Q: Which surface does the binder cover? The target is a DUF2283 domain-containing protein, and the binder is a nanobody.

Target sequence: MTITFDSEAKALYVKIKEGKVAKTIEFSPETFVDLDDKGHLIGVEMLNPGNLTIRKTRVLAPLQKIATKFHQPALNNIFKDFNRYIPA

Starting nanobody: QVKLEESGGGLVQAGGSLRLSCAASERIPETSVMAWFRQAPGAEREFVAVITLSGGSTYYADSVKGRFTISRDNAKVTVYLQMNNLKREDTAVYFCAVGRGMHGARDPDEYFYWGQGTQVTVSS

In silico complex, binder last:
């Protein structure tokens, strides 16, 4: 699992696995899930997440809902590793 | 089968303005992004700007930031590129494209549909 933040595009991406994206759905405003052809989660895109050092809860709440819906409990631990992947 | 049709290209003097349009032949999923790329003779295709269809979020290449504006018309799934203060370096064929999302938006390989392009030529 990898996390990238493009500060210029204001796009956070959490990549669960490698794979071809067959479908993208809007989970909630500015939050999108990429699915493979079997409906399994490939990744999550979050736009305009704000200051991630101050407002981590804006990212965590949608990820917890996604973790439940797509059976991805690894997403619940994302904040323990968050700063390792997004230094600034 | 989505077809993209660019228009609005032409010859313009340096310092001038042009407005490019890109019309899609049918509906595009609102999770998509639409972007402009450009290619000068002998060069690689270069990212210019991108907009999300669902929220209108935008992102620009550094070389055009402050001079170009990407926008969309929600009613027609049409994307525009307003180009101001044009420079000789902006001379290229401009391509409209449809892609999956903002992550990887600079990578042409992340785009599914491409227009045929419209020529922009900036002269002194």
């Amino acid at each position: 699992m990898t996390i990238t933040f493009d500060s210029e595009a204001k796009a956070l991406y959490v990549k669960i696995k490698e794979g071809k994206v067959a479908k993208t759905i809007e989970f909630s405003p500015e939050t999108f899930v990429d699915l493979d052809d079997k409906g399994h989660l490939i990744g999550v895109e979050m736009l305009n997440p704000g200051n991630l050092t101050i407002r981590k809860t804006r990212v965590l709440a949608p990820l917890q809902k996604i973790a439940t819906k797509f059976h991805q409990p690894a997403l619940n631990n994302i904040f323990k590793d968050f700063n390792r992947y997004i230094p600034a | 089968q989505v077809k993209l049709e660019e228009s609005g290209g032409g010859l313009v003097q340096a310092g001038g303005s042009l407005r490019l349009s890109c019309a899609a032949s049918e509906r595009i999923p609102e999770t998509s992004v639409m972007a402009w790329f450009r290619q000068a003779p002998g060069a690689e295709r270069e990212f210019v700007a991108v907009i999300t269809l669902s929220g209108g979020s935008t992102y620009y290449a550094d070389s055009v930031k402050g001079r170009f504006t990407i926008s969309r018309d929600n009613a027609k799934v049409t994307v525009y590129l307003q180009m101001n203060n044009l420079k000789r370096e902006d001379t290229a064929v401009y391509f409209c494209a449809v892609g999956r999302g903002m992550h990887g938006a600079r990578d042409p390989d992340e785009y599914f549909y491409w227009g045929q392009g419209t020529q922009v030529t900036v002269s002194s």

A: It covers several strands and neighbouring loops, where acidic target residues such as Asp6, Glu8, Glu26 and Glu45 lie among the more hydrophobic Tyr13, Val21, Phe32 and Leu47. Numbering is sequential along each chain and follows no antibody scheme. Every structure and binding outcome here is computed, not measured.

Q: Is binding stronger or weaker when the nanobody has arginine in place of Ser57 and asparagine in place of Asp107?

A: Neither; it is predicted to be about equal. In CDR2, Ser57 hydrogen-bonds to target Asn48, whereas arginine lies against Leu47 and Asn48 and forms a salt bridge with target Glu30. Position 107 makes no lasting contact either way. The extra contacts bring no evident gain, so the starting design stays.

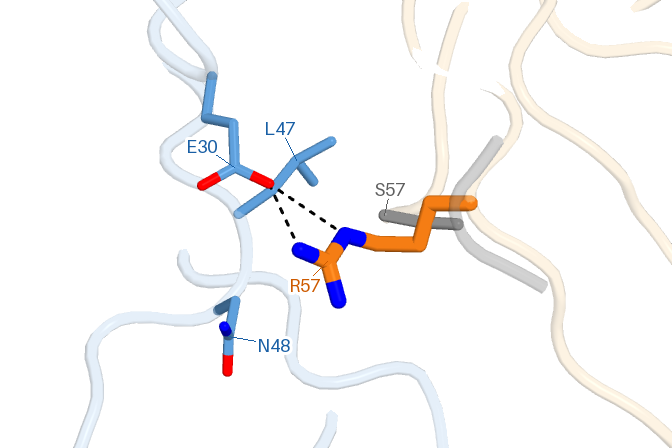
Arginine in place of Ser57, with the old side chain gray, the new one orange, and target Glu30, Leu47 and Asn48 blue. Throughout, dashed lines are the polar contacts of just the one model drawn; some don't hold up in repeat predictions, and the text doesn't count them.

Q: Would proline in place of the binder's Glu30, with arginine in place of both Ser57 and Gly101, hurt its grip?

A: No, the predicted grip improves greatly. In CDR3, Gly101 only grazes target Glu45, but arginine rests against Tyr13 and Glu45 and makes a salt bridge with Asp34. Arg57 repeats its contacts from the previous candidate, and binder position 30 has no steady partner before or after. Binder Ser54 and His103 gain contacts, while Arg106 loses its salt bridge to target Asp6.

Arg101 plausibly contributes most, bringing reach and positive charge to an acidic patch, though its effect is not isolated. All three substitutions carry forward in the best design so far.

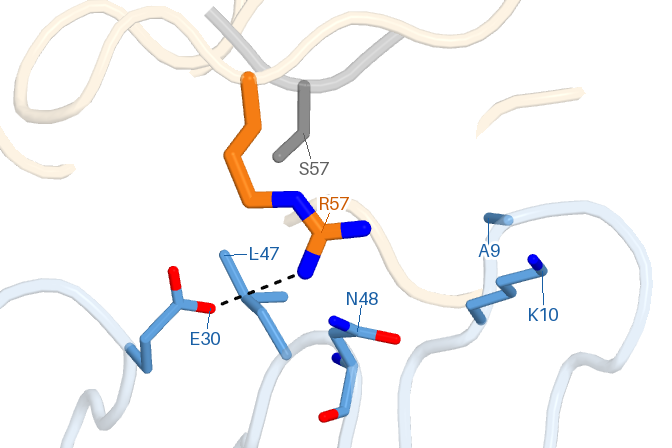
Arginine in place of Ser57, near target Glu30, Leu47 and Asn48.

Q: From there, is complex formation favoured or disfavoured by tryptophan in place of Tyr59, methionine in place of His103 and phenylalanine in place of Arg106?

A: Strongly disfavoured, in the prediction. Methionine touches more of the target's strands but lacks histidine's hydrogen bond to Thr4. Tryptophan trades contact with target Glu8 for a hydrogen bond to Ala9's backbone, and phenylalanine puts an uncharged ring beside Glu8. Added hydrophobic contact may not repay the lost polar pairing.

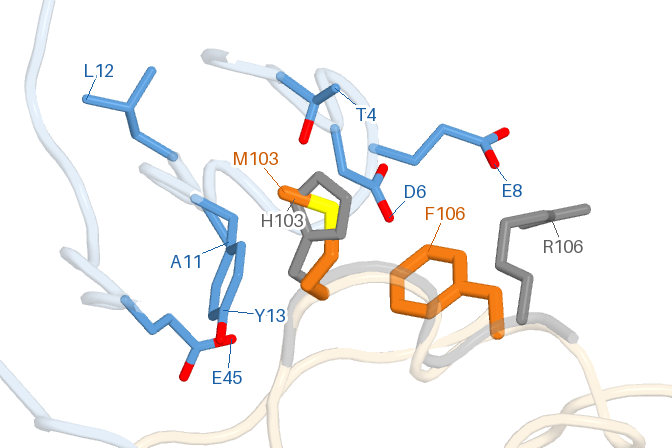
Methionine in place of His103 and phenylalanine in place of Arg106, near target Thr4, Glu8 and Tyr13.

Q: Does arginine in place of Ser54, with phenylalanine in place of His103, improve, impair or maintain binding?

A: It likely impairs modelled binding. Arginine turns serine's hydrogen bond with target Glu26 into a salt bridge but leaves Phe32. Phenylalanine keeps histidine's packing yet cannot hydrogen-bond to target Thr4, again suggesting that this bond matters.

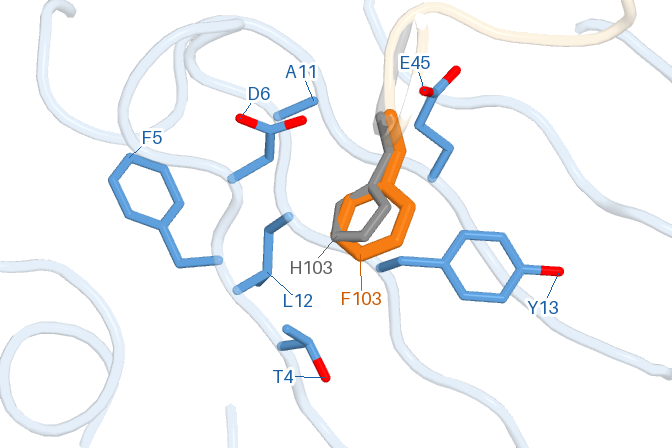
Phenylalanine in place of His103, among target Thr4, Asp6, Ala11 and Tyr13.

Q: Does binding get worse or better with tyrosine in place of Arg100 and histidine in place of Arg101?

A: Much worse, by prediction. Arg100 leans on target Val21 and Arg101 pairs with Asp34, but the candidate cannot be placed reliably, so its contacts are unknown. Removing two positive charges near an acidic surface is a possible cause.

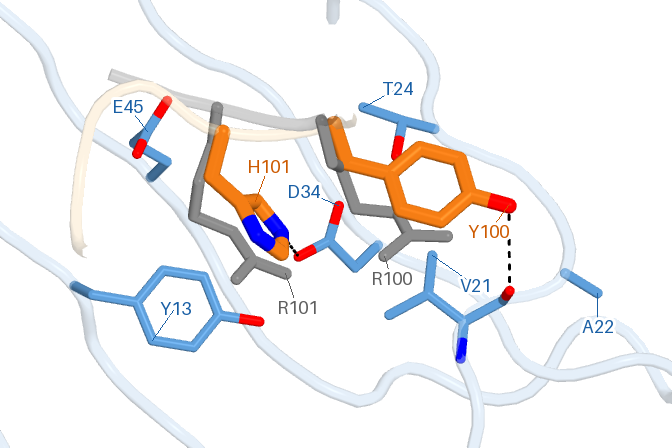
Tyrosine in place of Arg100 and histidine in place of Arg101, with target Tyr13, Val21 and Asp34.

Q: Stronger or weaker, with arginine in place of both Met102 and Gly104?

A: Predicted binding is far weaker. The backbone hydrogen bonds to target Glu45 and Asp6 survive, and Arg102 adds bonds to Ala9, Lys10 and Asn48, but methionine's contact with Ala11 goes. Perhaps charge suits that nonpolar spot poorly, or position 104 needs glycine's flexibility.

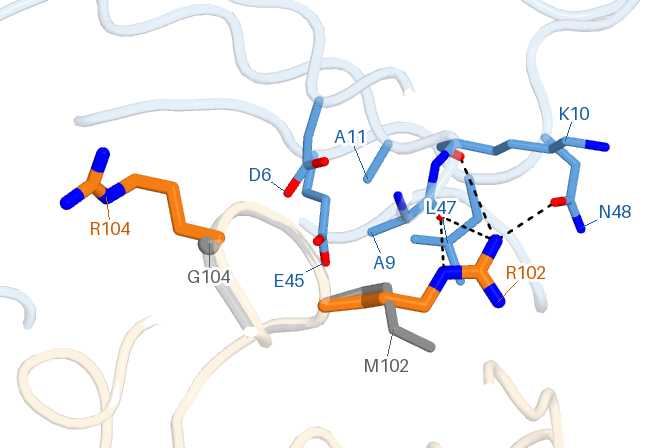
Arginine in place of Met102 and Gly104, near target Asp6, Ala11, Glu45 and Leu47.

Q: Would phenylalanine in place of Met102, leucine in place of Ala105 and isoleucine in place of Arg106 hurt the grip?

A: Yes, it is expected to weaken severely. Beforehand, Met102 sits among target Ala9, Ala11 and Leu47, Ala105 brushes Asp6, and Arg106 touches Glu8. The candidate has no dependable arrangement on the target, so crowding and lost charge are only guesses.

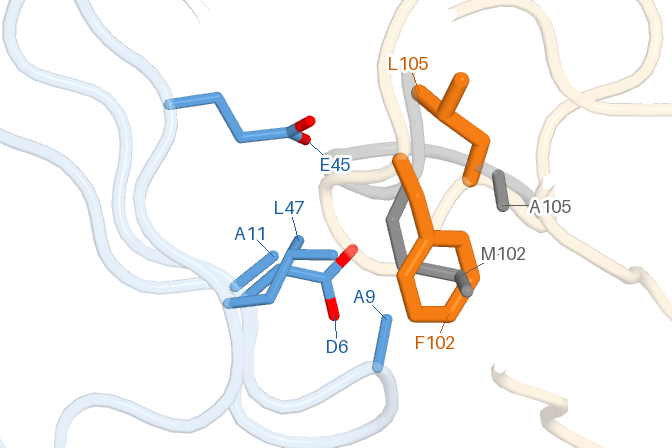
Phenylalanine in place of Met102 and leucine in place of Ala105, overlaid on the earlier design's pose beside target Asp6, Ala11 and Leu47.

Q: Is the complex favoured or disfavoured by proline in place of Tyr59 and glycine in place of Arg101?

A: Heavily disfavoured, as computed. This removes the ring lying on target Glu8 and Ala9 and the side chain reaching Asp34. Proline might also distort the backbone, but the resulting structure is too uncertain to tell.

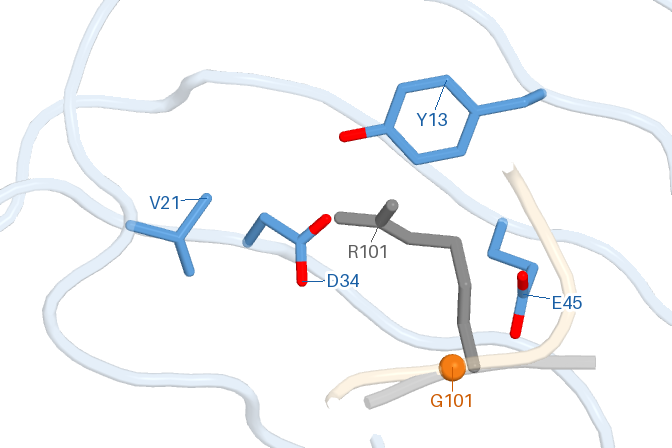
Glycine in place of Arg101, with target Tyr13, Asp34 and Glu45.

Q: What is your estimate for histidine in place of both Arg57 and Arg100, plus lysine in place of Arg106?

A: Predicted binding is impaired. His57 keeps target Leu47 but loses Asn48 and the Glu30 salt bridge. His100 still touches Val21, and Lys106 turns a contact with Glu8 into a salt bridge. Even with new hydrogen bonds elsewhere, that apparently does not offset the losses.

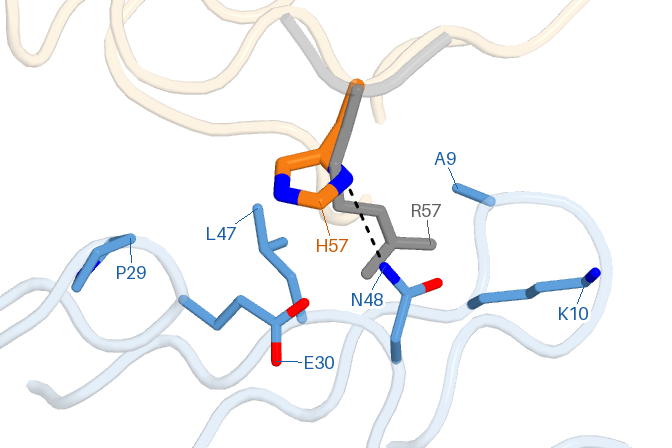
Histidine in place of Arg57, near target Glu30, Leu47 and Asn48.

Q: Can you tell me whether binding gets worse or better with aspartate in place of the binder's Pro29 and asparagine in place of Ser32?

A: Better, the prediction says. Neither CDR1 position holds a steady contact with the target, before or after. Binder His103 gains a hydrogen bond to target Thr4's backbone, and binder Thr31 loses touch with Ile25. The contacts offer no direct explanation, though the loop's shape may shift. Both substitutions join the best design so far.

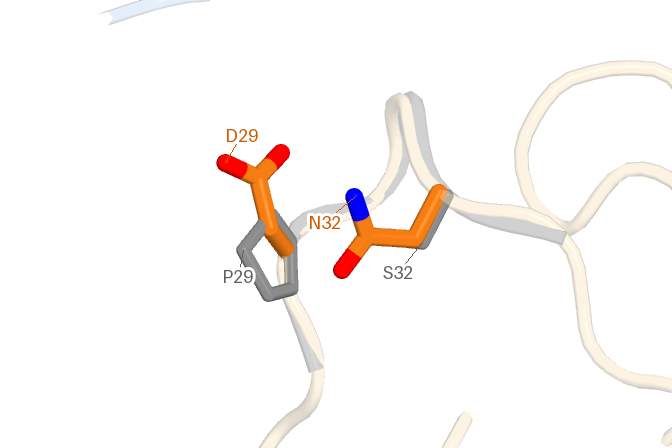
Aspartate in place of binder Pro29 and asparagine in place of Ser32, with no target residue close enough to draw.

Q: On that background, does isoleucine in place of Gly55, with leucine in place of Arg57, make binding stronger or weaker?

A: Weaker, as modelled. Where glycine skims target Pro29, isoleucine meets the target's Pro29, Glu30 and Leu47. Leucine exchanges arginine's Asn48 contact for Lys10 and Leu47. Meanwhile, binder Ser54 loses its bond to Glu26, and Arg101 loses Tyr13 and Asp34. The altered CDR2 packing may displace more valuable contacts.

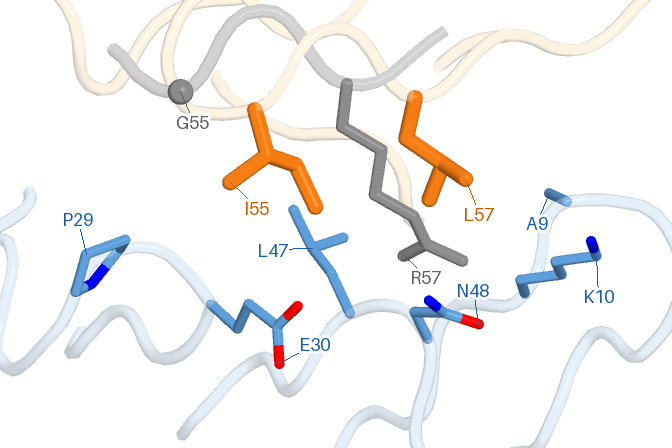
Isoleucine in place of Gly55 and leucine in place of Arg57, near target Lys10, Pro29 and Leu47.

Q: Would aspartate in place of Ser54 and tryptophan in place of Arg101 hurt the binder's hold?

A: Yes, the predicted hold is much weaker. Ser54 hydrogen-bonds to target Glu26, which aspartate could repel, and tryptophan cannot reproduce arginine's salt bridge to Asp34. Both ideas are inferences, since no trustworthy complex emerges.

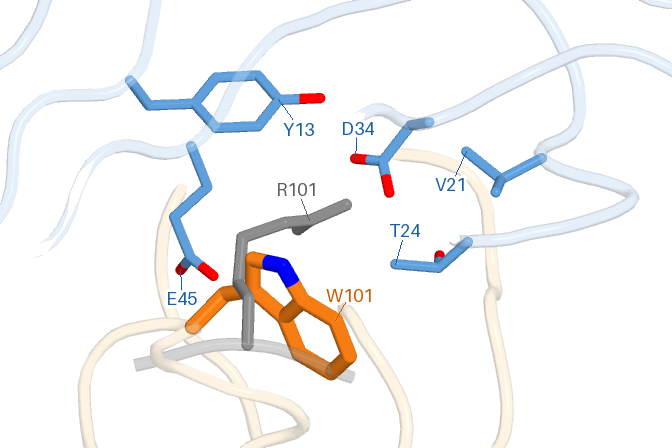
Tryptophan in place of Arg101, with target Tyr13, Asp34 and Glu45.

Q: Do aspartate in place of Gly55, tyrosine in place of Arg57 and threonine in place of Arg101 favour or disfavour the complex?

A: They are predicted to disfavour it greatly. The original residues sit by target Pro29, Asn48 and Asp34 respectively, while the placement of the new ones is unresolved. Adding an acid and removing two arginines probably suits this acidic surface badly.

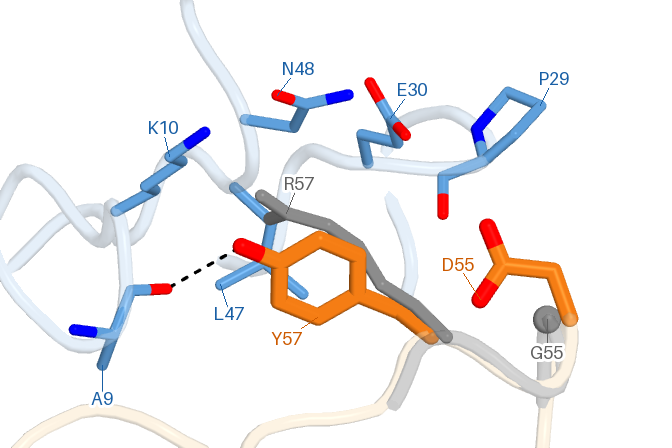
Aspartate in place of Gly55 and tyrosine in place of Arg57, with target Pro29, Glu30 and Asn48.

Q: Is binding improved, impaired or maintained by valine in place of Tyr59 and lysine in place of Arg106?

A: Likely impaired, going by the prediction. Lysine preserves the salt bridge that Arg106 makes with target Glu8 in the best design so far. Valine touches Ala9 but loses tyrosine's packing and hydrogen bond with Glu8, making it the likelier cause. Binder Ser54 and Met102 also lose some packing.

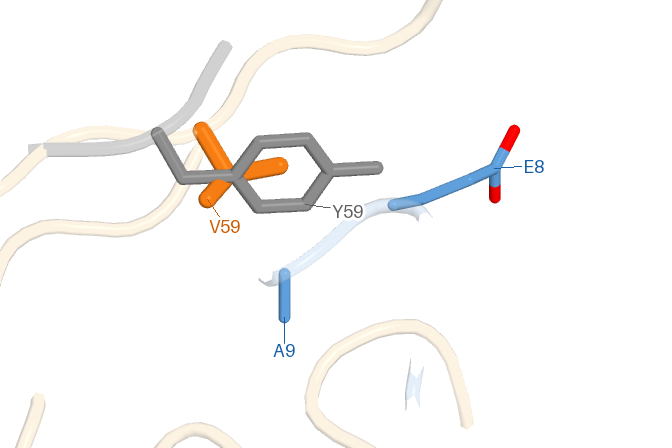
Valine in place of Tyr59, beside target Glu8 and Ala9.

Q: Worse or better, with glutamine in place of Arg57 and isoleucine in place of Arg100?

A: Binding is expected to be worse. Arg57 simply rests on target Asn48, whereas glutamine hydrogen-bonds to the target's Glu30 and Asn48 and touches Leu47. Isoleucine retains the Val21 contact. These contacts do not explain the decline, though reduced positive charge might.

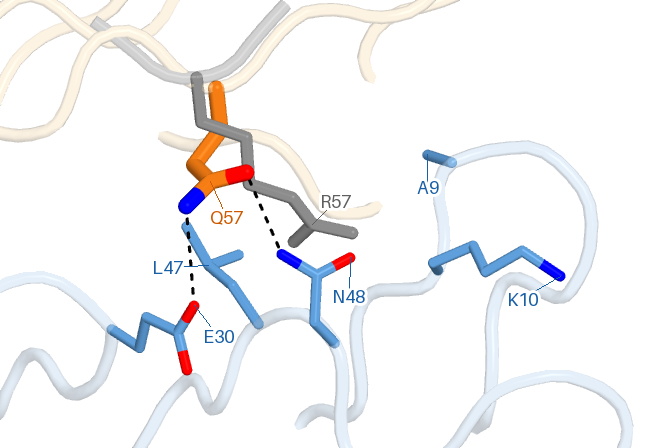
Glutamine in place of Arg57, near target Glu30, Leu47 and Asn48.

Q: Which word fits binding with phenylalanine in place of Arg101 and valine in place of His103: stronger or weaker?

A: Weaker, by a large predicted margin. Phenylalanine still lies against target Tyr13 and Glu45, and valine covers histidine's site, but the Asp34 salt bridge and Thr4 hydrogen bonds vanish. Binder Met102 also leaves Ala9 and Ala11. Filling these sites without their polar interactions appears insufficient.

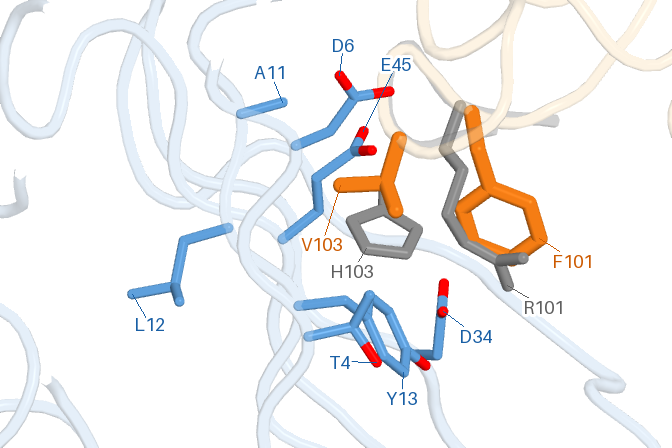
Phenylalanine in place of Arg101 and valine in place of His103, near target Thr4, Tyr13 and Asp34.

Q: Would asparagine in place of the binder's Thr31 and serine in place of Arg101 hurt its grip?

A: Yes, modelled binding falls sharply. Thr31 normally nestles against target Thr24 and Phe32, and a short, neutral serine is unlikely to replace arginine's link to Asp34. The candidate's position is too doubtful to assign new contacts.

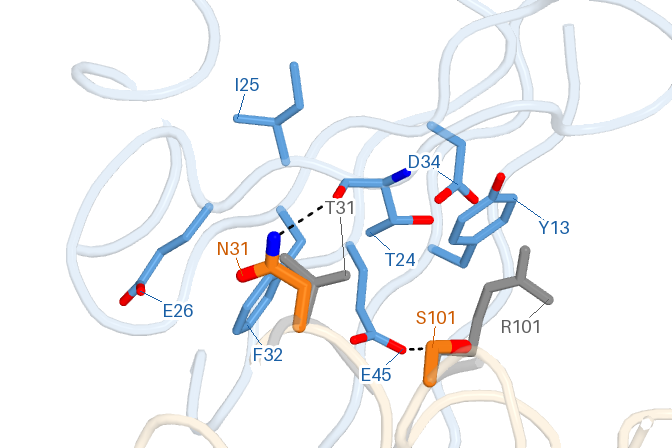
Asparagine in place of binder Thr31 and serine in place of Arg101, with target Thr24, Phe32 and Asp34.

Q: Is association favoured or disfavoured by phenylalanine in place of Gly55 and arginine in place of Tyr59?

A: Strongly disfavoured, according to the prediction. Phenylalanine may crowd the space by target Pro29, and arginine may not reproduce tyrosine's fit on Glu8 and Ala9, despite its complementary charge. No reliable structure settles either point.

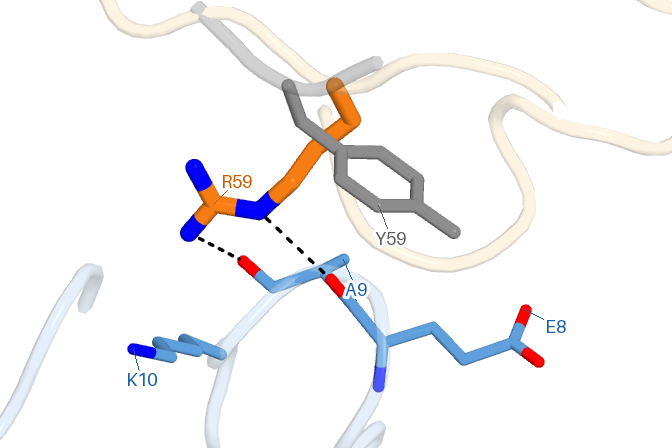
Arginine in place of Tyr59, with target Glu8, Ala9 and Lys10.

Q: Does proline in place of Asp29, with lysine in place of Arg57, improve, impair or maintain binding?

A: It is predicted to impair it. Binder position 29 still has no steady contact. Lysine gives up arginine's contact with Asn48 for a salt bridge with target Glu30, but also approaches the target's positively charged Arg55. That repulsion, the restored proline, or binder Ser54's lost contact with Phe32 could contribute.

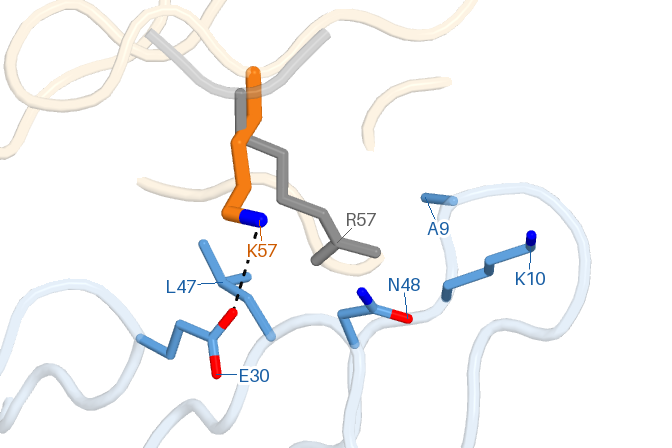
Lysine in place of Arg57, near target Glu30, Leu47 and Asn48.

Q: Which design is best overall?

A: The one with aspartate in place of Pro29, proline in place of Glu30, asparagine in place of Ser32, and arginine in place of both Ser57 and Gly101. It is predicted to bind far better than the starting nanobody, with moderate confidence in its interface.

Final sequence: QVKLEESGGGLVQAGGSLRLSCAASERIDPTNVMAWFRQAPGAEREFVAVITLSGGRTYYADSVKGRFTISRDNAKVTVYLQMNNLKREDTAVYFCAVGRRMHGARDPDEYFYWGQGTQVTVSS

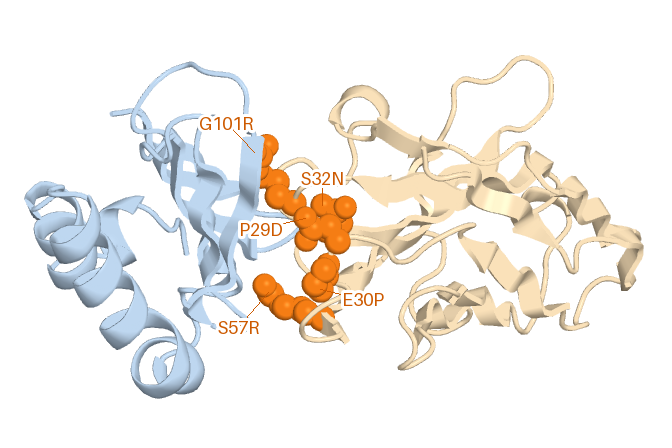
The whole final complex, with the target pale blue, the binder pale orange, and side chains that differ from the start as orange spheres.

Q: What does this target want from a binder?

A: The predictions favour a CDR3 that combines packing with specific polar partners. Arg101 lies on target Tyr13 and pairs with Asp34, and every candidate that replaces it fares far worse. Flexible, nonpolar Met102 fits among Ala9, Ala11 and Leu47, while His103 both packs and hydrogen-bonds to Thr4. Backbone bonds from binder positions 102 to 104 tie the loop to target Glu45 and Asp6.

Around that core, they favour binder Tyr59 and a positive residue at 106 beside target Glu8, small polar Thr31 and Ser54 against target Phe32, and keeping glycine at 55 and arginine at 57 and 100. The CDR1 substitutions are worth retaining too, although they lack direct contacts.

They argue against losing positive charge, putting bulk at binder position 55, swapping polar anchors for purely hydrophobic side chains, and adding arginine indiscriminately. Since every candidate combines substitutions, each preference at a single position remains an inference.